Mutational trials of an antibody Fv against a DUF2116 family Zn-ribbon protein

The target is a DUF2116 family Zn-ribbon domain-containing protein from Prolixibacteraceae.

Target sequence: MEERKCLECGEQLRGRADQKFCSDACRNAYNNKKMSGSTNYIRKINRILKKNYTILKELNYNDKTTTYKNALMKQGFNFNHFTHIYKTRNGRIYYFCYDQGFSVLENDKYLLVRKEGLVGSI

Starting Fv, numbered sequentially along each chain: VH: EVQLVESGGGLVQPGGSLRLSCAASGFTFDLYDMHWVRQAPGKGLEWVAEFDGDIGLAYYADSVKGRFTISADTSKNTAYLQMNSLRAEDTAVYYCARGMEQKNKNSDYGGLEYWGQGTLVTVSS VL: DIQMTQSPSSLSASVGDRVTITCRASQSIIDDLAWYQQKPGKAPKLLIYSASTLLSGVPSRFSGSRSGTDFTLTISSLQPEDFATYYCQQDKKFPYTFGQGTKVEIK

Predicted structure:
């Protein structure tokens, strides 16, 4: 006879073959742990994106400027996280954290832009 | 051959409106930065506005923001400067200018390589 | 805004003279500076971009250099056609401010 165990506490299950939890308390704890992990990950990424946004906005307070990679690095900019990209007809790629974007240029130069129409209820 | 021809200047009363045109030839308009620069009589150069056709963004000097609007019609290869709520201090020769040719999608050379001959706007009672 | 301070505001010189015009940025613009020549009644003409790069077709007597936030336009041997007003412009970030100009006149 194969042993069936609660997914949360590991106690032996005695009910129906499709039963996964020994009680409502274990089911709720299991589901809450699962939701809490996903929420923490989303919050972590949102903090990275908000920090990136703030860095870009402070460097680009006039909505267009050029800078170098080390200015972004000194502020703790994360080059691996952005909300979306925009590829132009000339093939230039802009990476956006919300309405604050950048394009990578020659010689570690970065063009910073602000593009309206992405600001709103996100 | 690259050419820029401004038109639409003239005499206008304070509070009035005027639309300047910059007809371009010899290049594809929507691939270049287009600028408006003005020069008051006997004075220096003042940057007014830029249109970046590649990403479709416009930028304005604080002195004209909210009053002036830059736009483009790619089918006519023409840029426009709509000037509203004109003031005496807007009196100037208005030049349109084209930014530098870029070597590739990653280059960002500055400088206004080609200029029109200008059109005079006079704002006076 | 980045302020661009040109000096001198005017100068007198003779054909053959070495002429130096300076432009100081109020903050770092790295090499994002252009030099223009303007003759009376004419549009400005680009001479130099990226602080030191001579535009194709501009005579080799013109040169540009940078030391920190100080930029220099040099005309090694002034010619009759070089009597004009010269402007610097920063293009690092908008508003792309010009210097107030330097008028080069016949002595």
């Amino acid at each position: 006879m194969e042993e069936r165990k609660c997914l949360e506490c590991g106690e032996q299950l005695r009910g129906r073959a499709d039963q996964k939890f020994c009680s409502d308390a274990c089911r709720n704890a299991y589901n809450n742990k699962k939701m809490s992990g996903s929420t923490n990950y989303i919050r972590k990424i949102n903090r990275i994106l908000k920090k990136n946004y703030t860095i870009l906005k402070e460097l680009n307070y006039n909505d267009k400027t050029t800078t170098y990679k080390n200015a972004l690095m000194k502020q703790g900019f994360n080059f691996n996280h952005f909300t979306h990209i925009y590829k132009t007809r000339n093939g230039r790629i802009y990476y956006f954290c919300y309405d604050q974007g950048f394009s990578v240029l020659e010689n570690d130069k970065y063009l910073l832009v602000r593009k309206e129409g992405l600001v709103g209820s996100i | 051959e690259v050419q820029l021809v401004e038109s639409g200047g003239g005499l206008v009363q304070p509070g009035g409106s005027l639309r300047l045109s910059c007809a371009a030839s010899g290049f594809t308009f929507d691939l270049y930065d287009m600028h408006w620069v003005r020069q008051a009589p006997g004075k220096g150069l003042e940057w007014v506005a830029e249109f970046d056709g590649d990403i479709g963004l416009a930028y304005y000097a604080d002195s004209v923001k909210g009053r002036f609007t830059i736009s483009a019609d790619t089918s006519k290869n023409t840029a426009y400067l709509q000037m509203n709520s004109l003031r005496a201090e807007d009196t100037a020769v208005y030049y349109c200018a084209r930014g530098m040719e870029q070597k590739n999608k990653n280059s960002d050379y500055g400088g206004l390589e080609y200029w029109g001959q200008g059109t005079l706007v006079t704002v006076s009672s | 805004d980045i302020q661009m301070t040109q000096s001198p505001s005017s100068l007198s010189a003779s054909v053959g003279d070495r002429v130096t015009i300076t432009c100081r940025a109020s903050q770092s613009i790295i090499d994002d500076l252009a030099w223009y020549q303007q003759k009376p009644g004419k549009a400005p003409k680009l001479l130099i971009y990226s602080a030191s790069t001579l535009l194709s077709g501009v005579p080799s007597r013109f040169s540009g250099s940078r030391s920190g936030t100080d930029f220099t336009l040099t005309i090694s041997s002034l010619q009759p056609e070089d009597f004009a007003t010269y402007y610097c412009q920063q293009d690092k970030k908008f508003p792309y401010t010009f210097g107030q100009g330097t008028k080069v006149e016949i002595k």

All structures and binding changes described here are the predictions of a computational model, not measurements.

In trial 1, the prediction for heavy-chain D54H is a large loss of binding. The aspartate, in CDR-H2, lies against target T88 and N90 and hydrogen-bonds to both side chains and to the N90 backbone. A bulkier, mostly neutral histidine may be unable to replace a compact carboxylate that accepts several hydrogen bonds at once. The variant cannot be placed reliably on the target, however, so its contacts are unknown. The starting design is retained.

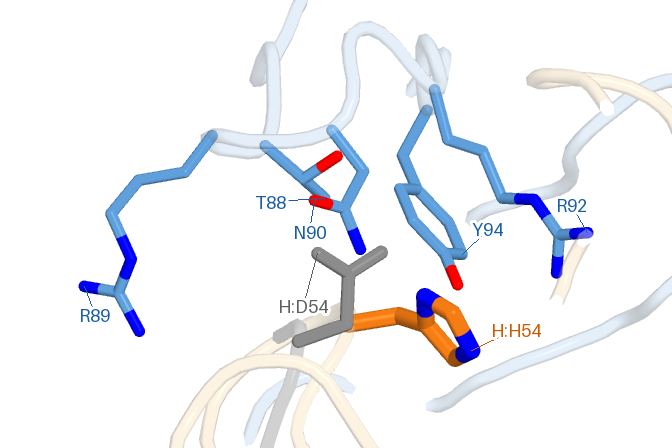
Heavy-chain D54H with target T88, R89, N90, R92 and Y94, showing the old side chain in gray, the new one in orange and target residues in blue. Here and below, any dashes link polar atoms that lie close in one sampled model; some don't hold up in repeat predictions, and the text doesn't count them.

Trial 2 makes heavy-chain I55L, and the predicted outcome is a gain of affinity. This CDR-H2 isoleucine rests on target Y86, Y94 and K115. Leucine rests on target Y94 and V113 instead and preserves the backbone hydrogen bond to target K115. Branching farther from the backbone may suit this hydrophobic patch better. Nearby, heavy-chain D54 gains a salt bridge to target R92 and heavy-chain L31 engages target R89 and N90, while CDR-H3 gives up packing against target G91 and L105. The mutation is carried forward.

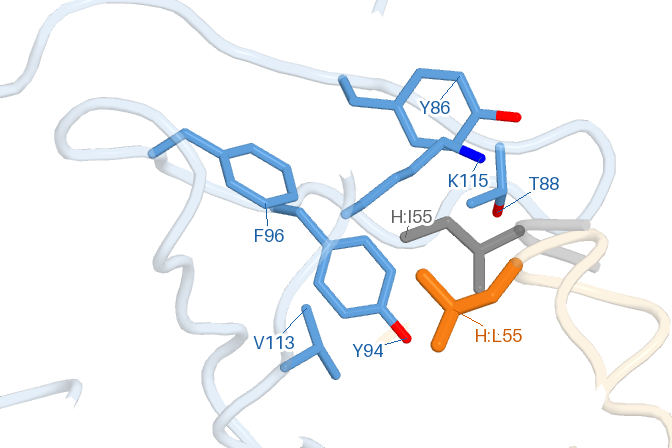
Heavy-chain I55L with target Y86, T88, Y94, F96, V113 and K115.

Trial 3 sets heavy-chain D54R against the best design so far, and its computed binding is inferior. Arginine still touches target T88 but loses the hydrogen bonds to target T88 and N90. It also places a positive charge beside target R92, where aspartate forms a salt bridge. Together with the histidine result, this suggests that the site prefers a small, acidic hydrogen-bond acceptor. Aspartate stays.

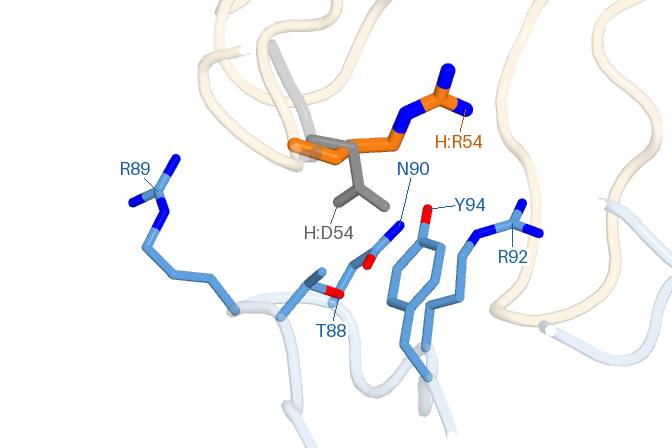
Heavy-chain D54R with target T88, R89, N90, R92 and Y94.

In trial 4, the model suggests that heavy-chain L31F+E50D+D108Q leaves affinity lower than before. In CDR-H1, phenylalanine lies against target R89 and N90 but lacks the leucine's backbone hydrogen bond to the latter. In CDR-H2, the shorter D50 only grazes target K64, with which glutamate forms a salt bridge. In CDR-H3, neutral Q108 loses the aspartate's salt bridge to target K109 and its contacts with target E106. The lost charge pairs are a plausible cause, though no mutation is isolated, and none is kept.

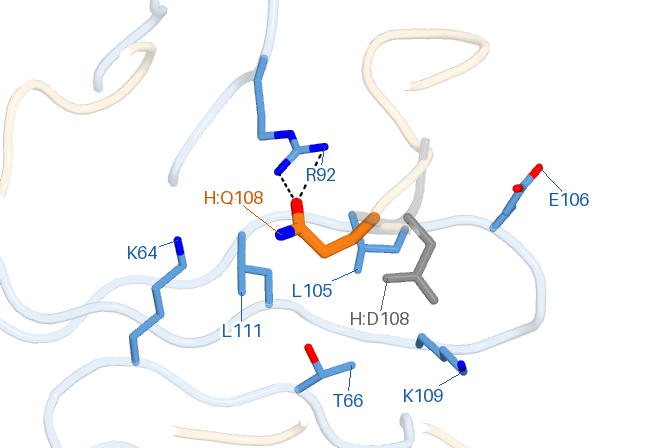
Heavy-chain D108Q with target K64, T66, R92, L105, E106, K109 and L111.

Trial 5 combines heavy-chain N104T+K105P with light-chain F94V, and the predicted binding is, in a word, better. In CDR-H3, neither residue at position 104 holds a lasting contact, while P105 keeps the backbone hydrogen bond to target R92 and adds packing against target G91. In CDR-L3, valine gives up the phenylalanine's packing against target N62 and D63, but keeps the hydrogen bond to N62 and adds a backbone-to-backbone bond with target K64. Light-chain K93 also gains hydrogen bonds to target L59 and T65. Proline may steady its loop, and the smaller valine may let the backbones approach, but their contributions cannot be separated. All three mutations are carried forward.

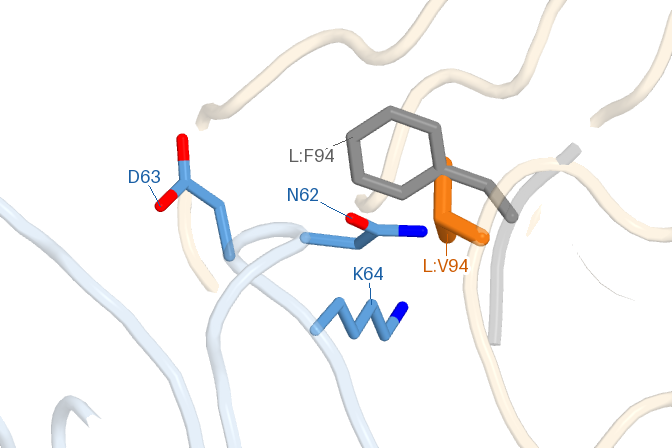
Light-chain F94V with target N62, D63 and K64.

In trial 6, the modelled effect of heavy-chain E50R on binding is strongly unfavorable. The glutamate forms a salt bridge with target K64, and arginine would put a longer, positive side chain near that lysine. Repulsion is a reasonable inference, although no dependable structure of the complex emerges to show it. Glutamate stays.

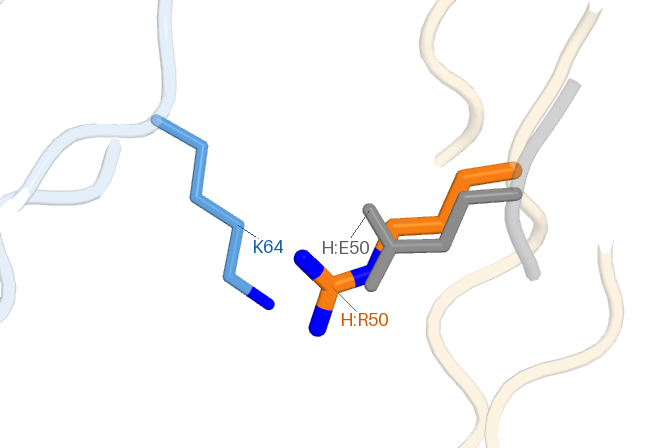
Heavy-chain E50R with target K64.

In trial 7, the prediction for heavy-chain L57N is a large loss of binding. This CDR-H2 leucine lies against target K115, whereas asparagine hydrogen-bonds to the backbone of target R114 and touches target E116. Heavy-chain D54 also trades contacts with target T88 and N90 for others with Y86 and Y94. The new polar contacts apparently do not repay this rearrangement and the loss of nonpolar packing along the lysine. The mutation is dropped.

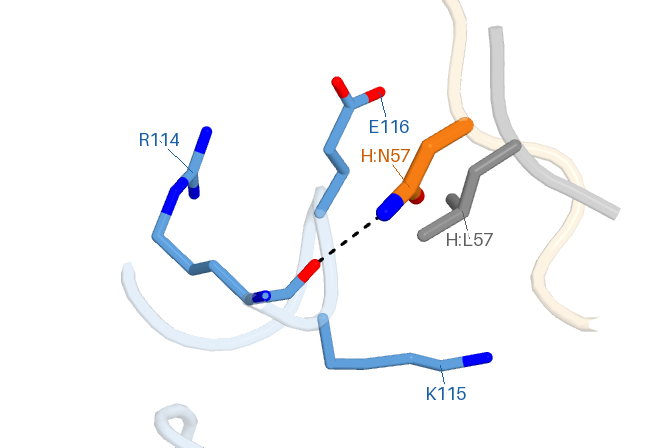
Heavy-chain L57N with target R114, K115 and E116.

Trial 8 makes light-chain I30L+K93Q, and the predicted outcome is a gain of affinity. In CDR-L1, leucine preserves the isoleucine's packing against target T66, T67 and Y68 and extends it to K109. In CDR-L3, glutamine stays against target Y61 and T65 but loses the lysine's hydrogen bonds and its contact with target N62. Light-chain framework residue R66 gains a hydrogen bond to target Y68. Broader packing may help, as may removing a positive charge near a lysine-rich surface, but neither mutation is tested alone. Both are carried forward.

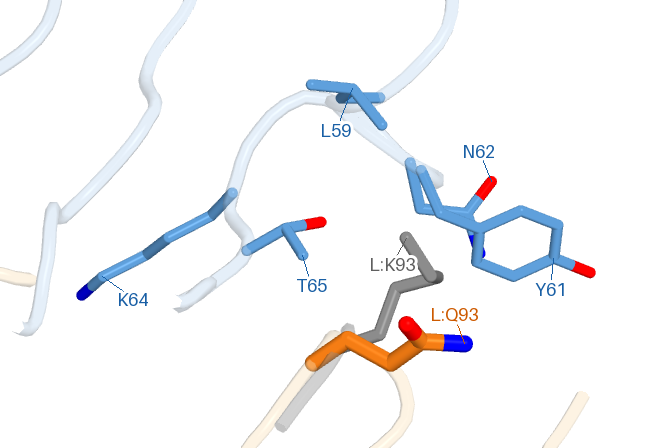
Light-chain K93Q with target L59, Y61, N62, K64 and T65.

Trial 9 sets heavy-chain D52G+P105A with light-chain L30F against the best design so far, and the computed binding is far inferior. Glycine removes a CDR-H2 salt bridge to target K64, although heavy-chain D33 picks one up with the same lysine. Alanine loses the proline's contact with target G91, and phenylalanine touches only target Y68 out of the patch that leucine covers. Reduced packing and more flexible heavy-chain loops could both contribute. None of the mutations is kept.

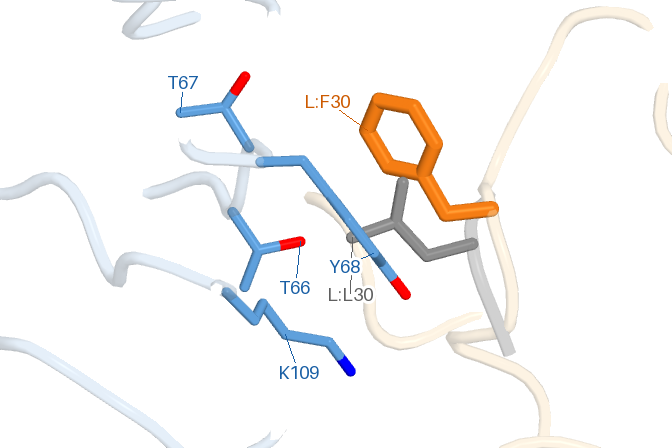
Light-chain L30F with target T66, T67, Y68 and K109.

In trial 10, the model suggests that heavy-chain K103N+N106G leaves affinity much lower than before. Both positions are in CDR-H3, and position 103 has no persistent target contact with either residue. Glycine at 106 retains the backbone pairing with target E106 but loses the asparagine's hydrogen bond to the target V104 backbone and its packing against target L105. Those losses are the more visible ones, but this pair alone cannot show which mutation is responsible. Both are dropped.

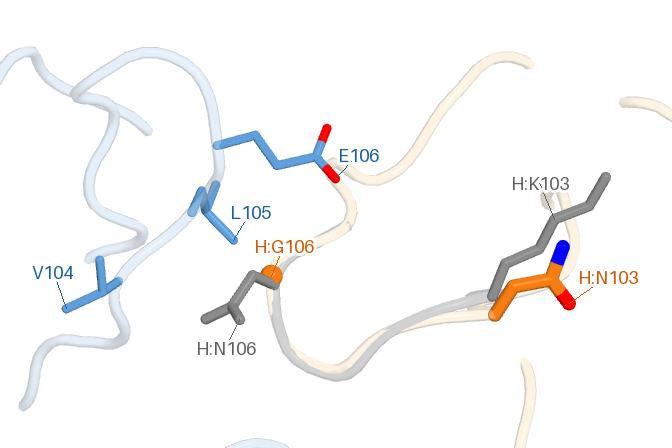
Heavy-chain K103N+N106G with target V104, L105 and E106.

Trial 11 combines heavy-chain Y59P with light-chain L30I+D32Y, and the predicted binding is, in short, far worse. In CDR-H2, proline keeps the tyrosine's contact with target D63 but not with K64. In CDR-L1, isoleucine now reaches only target Y68, and Y32 replaces a salt bridge to target K109 with packing against target T66 and K109. Heavy-chain Y109 also loses its hold on target K64. Poorer engagement of the two lysines may explain the result, and the set is discarded.

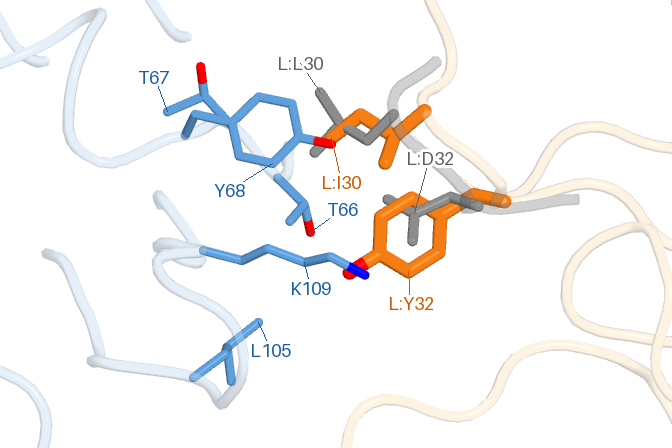
Light-chain L30I+D32Y with target T66, T67, Y68, L105 and K109.

In trial 12, the modelled effect of heavy-chain A58T on binding is about neutral. Neither side chain at this CDR-H2 position makes a sustained contact with the target, which may be why the exchange is tolerated. Heavy-chain D54 trades hydrogen bonds to target T88 and the N90 backbone for contacts with target R92 and Y94, with no evident net benefit. Alanine stays.

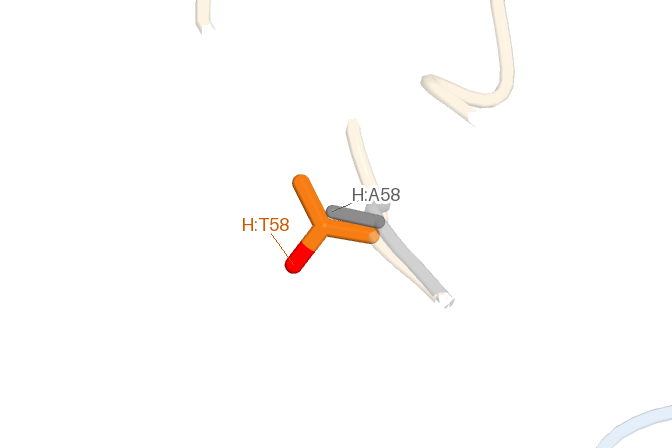
Heavy-chain A58T, with no target residue close enough to be drawn.

In trial 13, the prediction for heavy-chain K103N alone is a large loss of binding. The lysine has no stable target contact, and asparagine merely brushes target N90, so direct contacts do not explain the result. Elsewhere, heavy-chain D54, D108 and Y109 lose interactions with target N90, L105 and K64, respectively, which hints that the lysine helps organize the binding loops. K103N could therefore account for the loss in trial 10 without N106G. It is not kept.

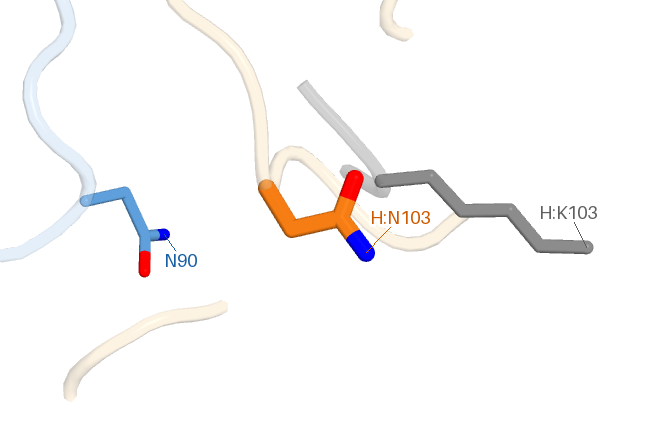
Heavy-chain K103N with target N90.

Trial 14 makes heavy-chain T28S+K103N+N106G, and the predicted outcome is a loss of affinity. Position 28, in CDR-H1, and position 103 make no lasting target contact before or after. Glycine again keeps the backbone pairing with target E106 while losing target V104 and L105. The loss is milder than in trial 10, which differs only by T28S, but the contacts offer no clear reason. The set is dropped.

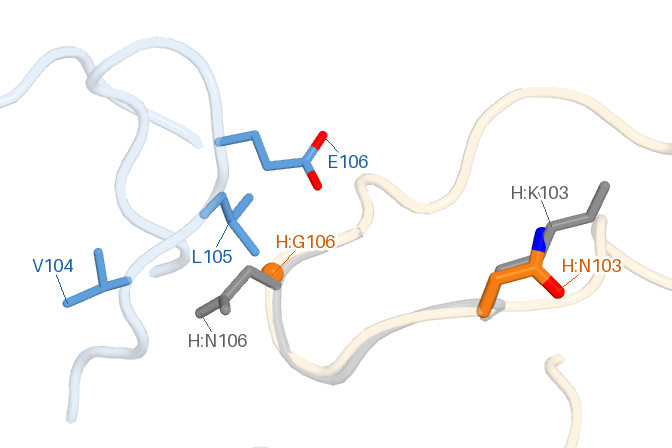
Heavy-chain K103N+N106G with target V104, L105 and E106.

Trial 15 sets heavy-chain L31D+K103N against the best design so far, and its computed binding is far inferior. Aspartate forms a salt bridge with target R89 in place of the leucine's packing there and its backbone hydrogen bond to target N90. Heavy-chain D54 also loses contacts with target T88 and N90. The new salt bridge does not rescue K103N, and the effect of L31D itself remains unresolved. Neither mutation is kept.

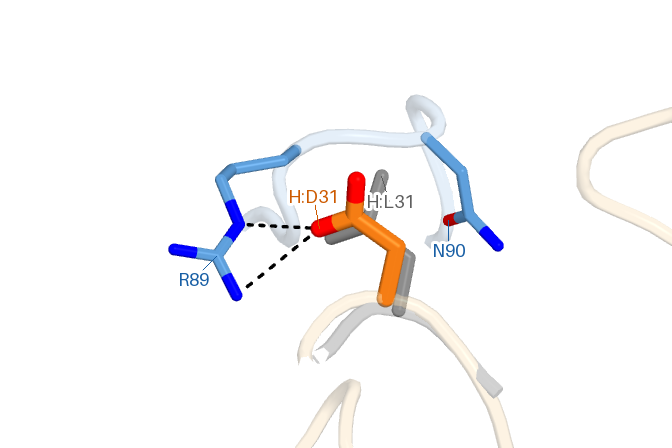
Heavy-chain L31D with target R89 and N90.

The best design overall is that of trial 8, carrying heavy-chain I55L+N104T+K105P and light-chain I30L+K93Q+F94V. It is predicted to bind far better than the starting Fv, and its interface is modelled with confidence.

Final sequence: VH: EVQLVESGGGLVQPGGSLRLSCAASGFTFDLYDMHWVRQAPGKGLEWVAEFDGDLGLAYYADSVKGRFTISADTSKNTAYLQMNSLRAEDTAVYYCARGMEQKTPNSDYGGLEYWGQGTLVTVSS VL: DIQMTQSPSSLSASVGDRVTITCRASQSILDDLAWYQQKPGKAPKLLIYSASTLLSGVPSRFSGSRSGTDFTLTISSLQPEDFATYYCQQDKQVPYTFGQGTKVEIK

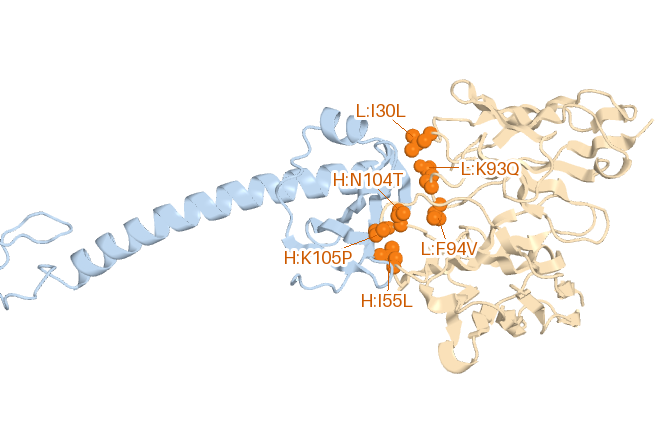
The whole final complex, with the target in pale blue, the binder in pale orange and side chains that differ from the start as orange spheres.

Against this target, the predictions favor acidic side chains facing the basic residues. Heavy-chain E50 and D52 pair with target K64, heavy-chain D30 with target R89, and heavy-chain D108 and light-chain D31 and D32 with target K109. Heavy-chain D54 supplies a compact hydrogen-bond acceptor for target T88 and N90. Among these acids, single mutations directly support only E50 and D54.

The predictions also favor leucine for packing, at heavy-chain 55 against target Y94 and V113 and at heavy-chain 57 against target K115. Combined mutations give less direct support to light-chain L30 along target T66 to Y68, light-chain Q93 and V94 along target Y61 to T65, heavy-chain P105 at target G91 and heavy-chain Y59 at target D63 and K64. Heavy-chain N106 bonds to the strand at target V104 to E106, although its separate worth is untested.

The changes to avoid, by these predictions, are arginine at heavy-chain 50, arginine or histidine at heavy-chain 54, and a polar asparagine at heavy-chain 57. Sets that remove salt bridges to target K64 or K109 also fare poorly. Heavy-chain K103 is best left in place, since every variant with asparagine there is predicted to bind more weakly, even though the lysine has no steady hold on the target.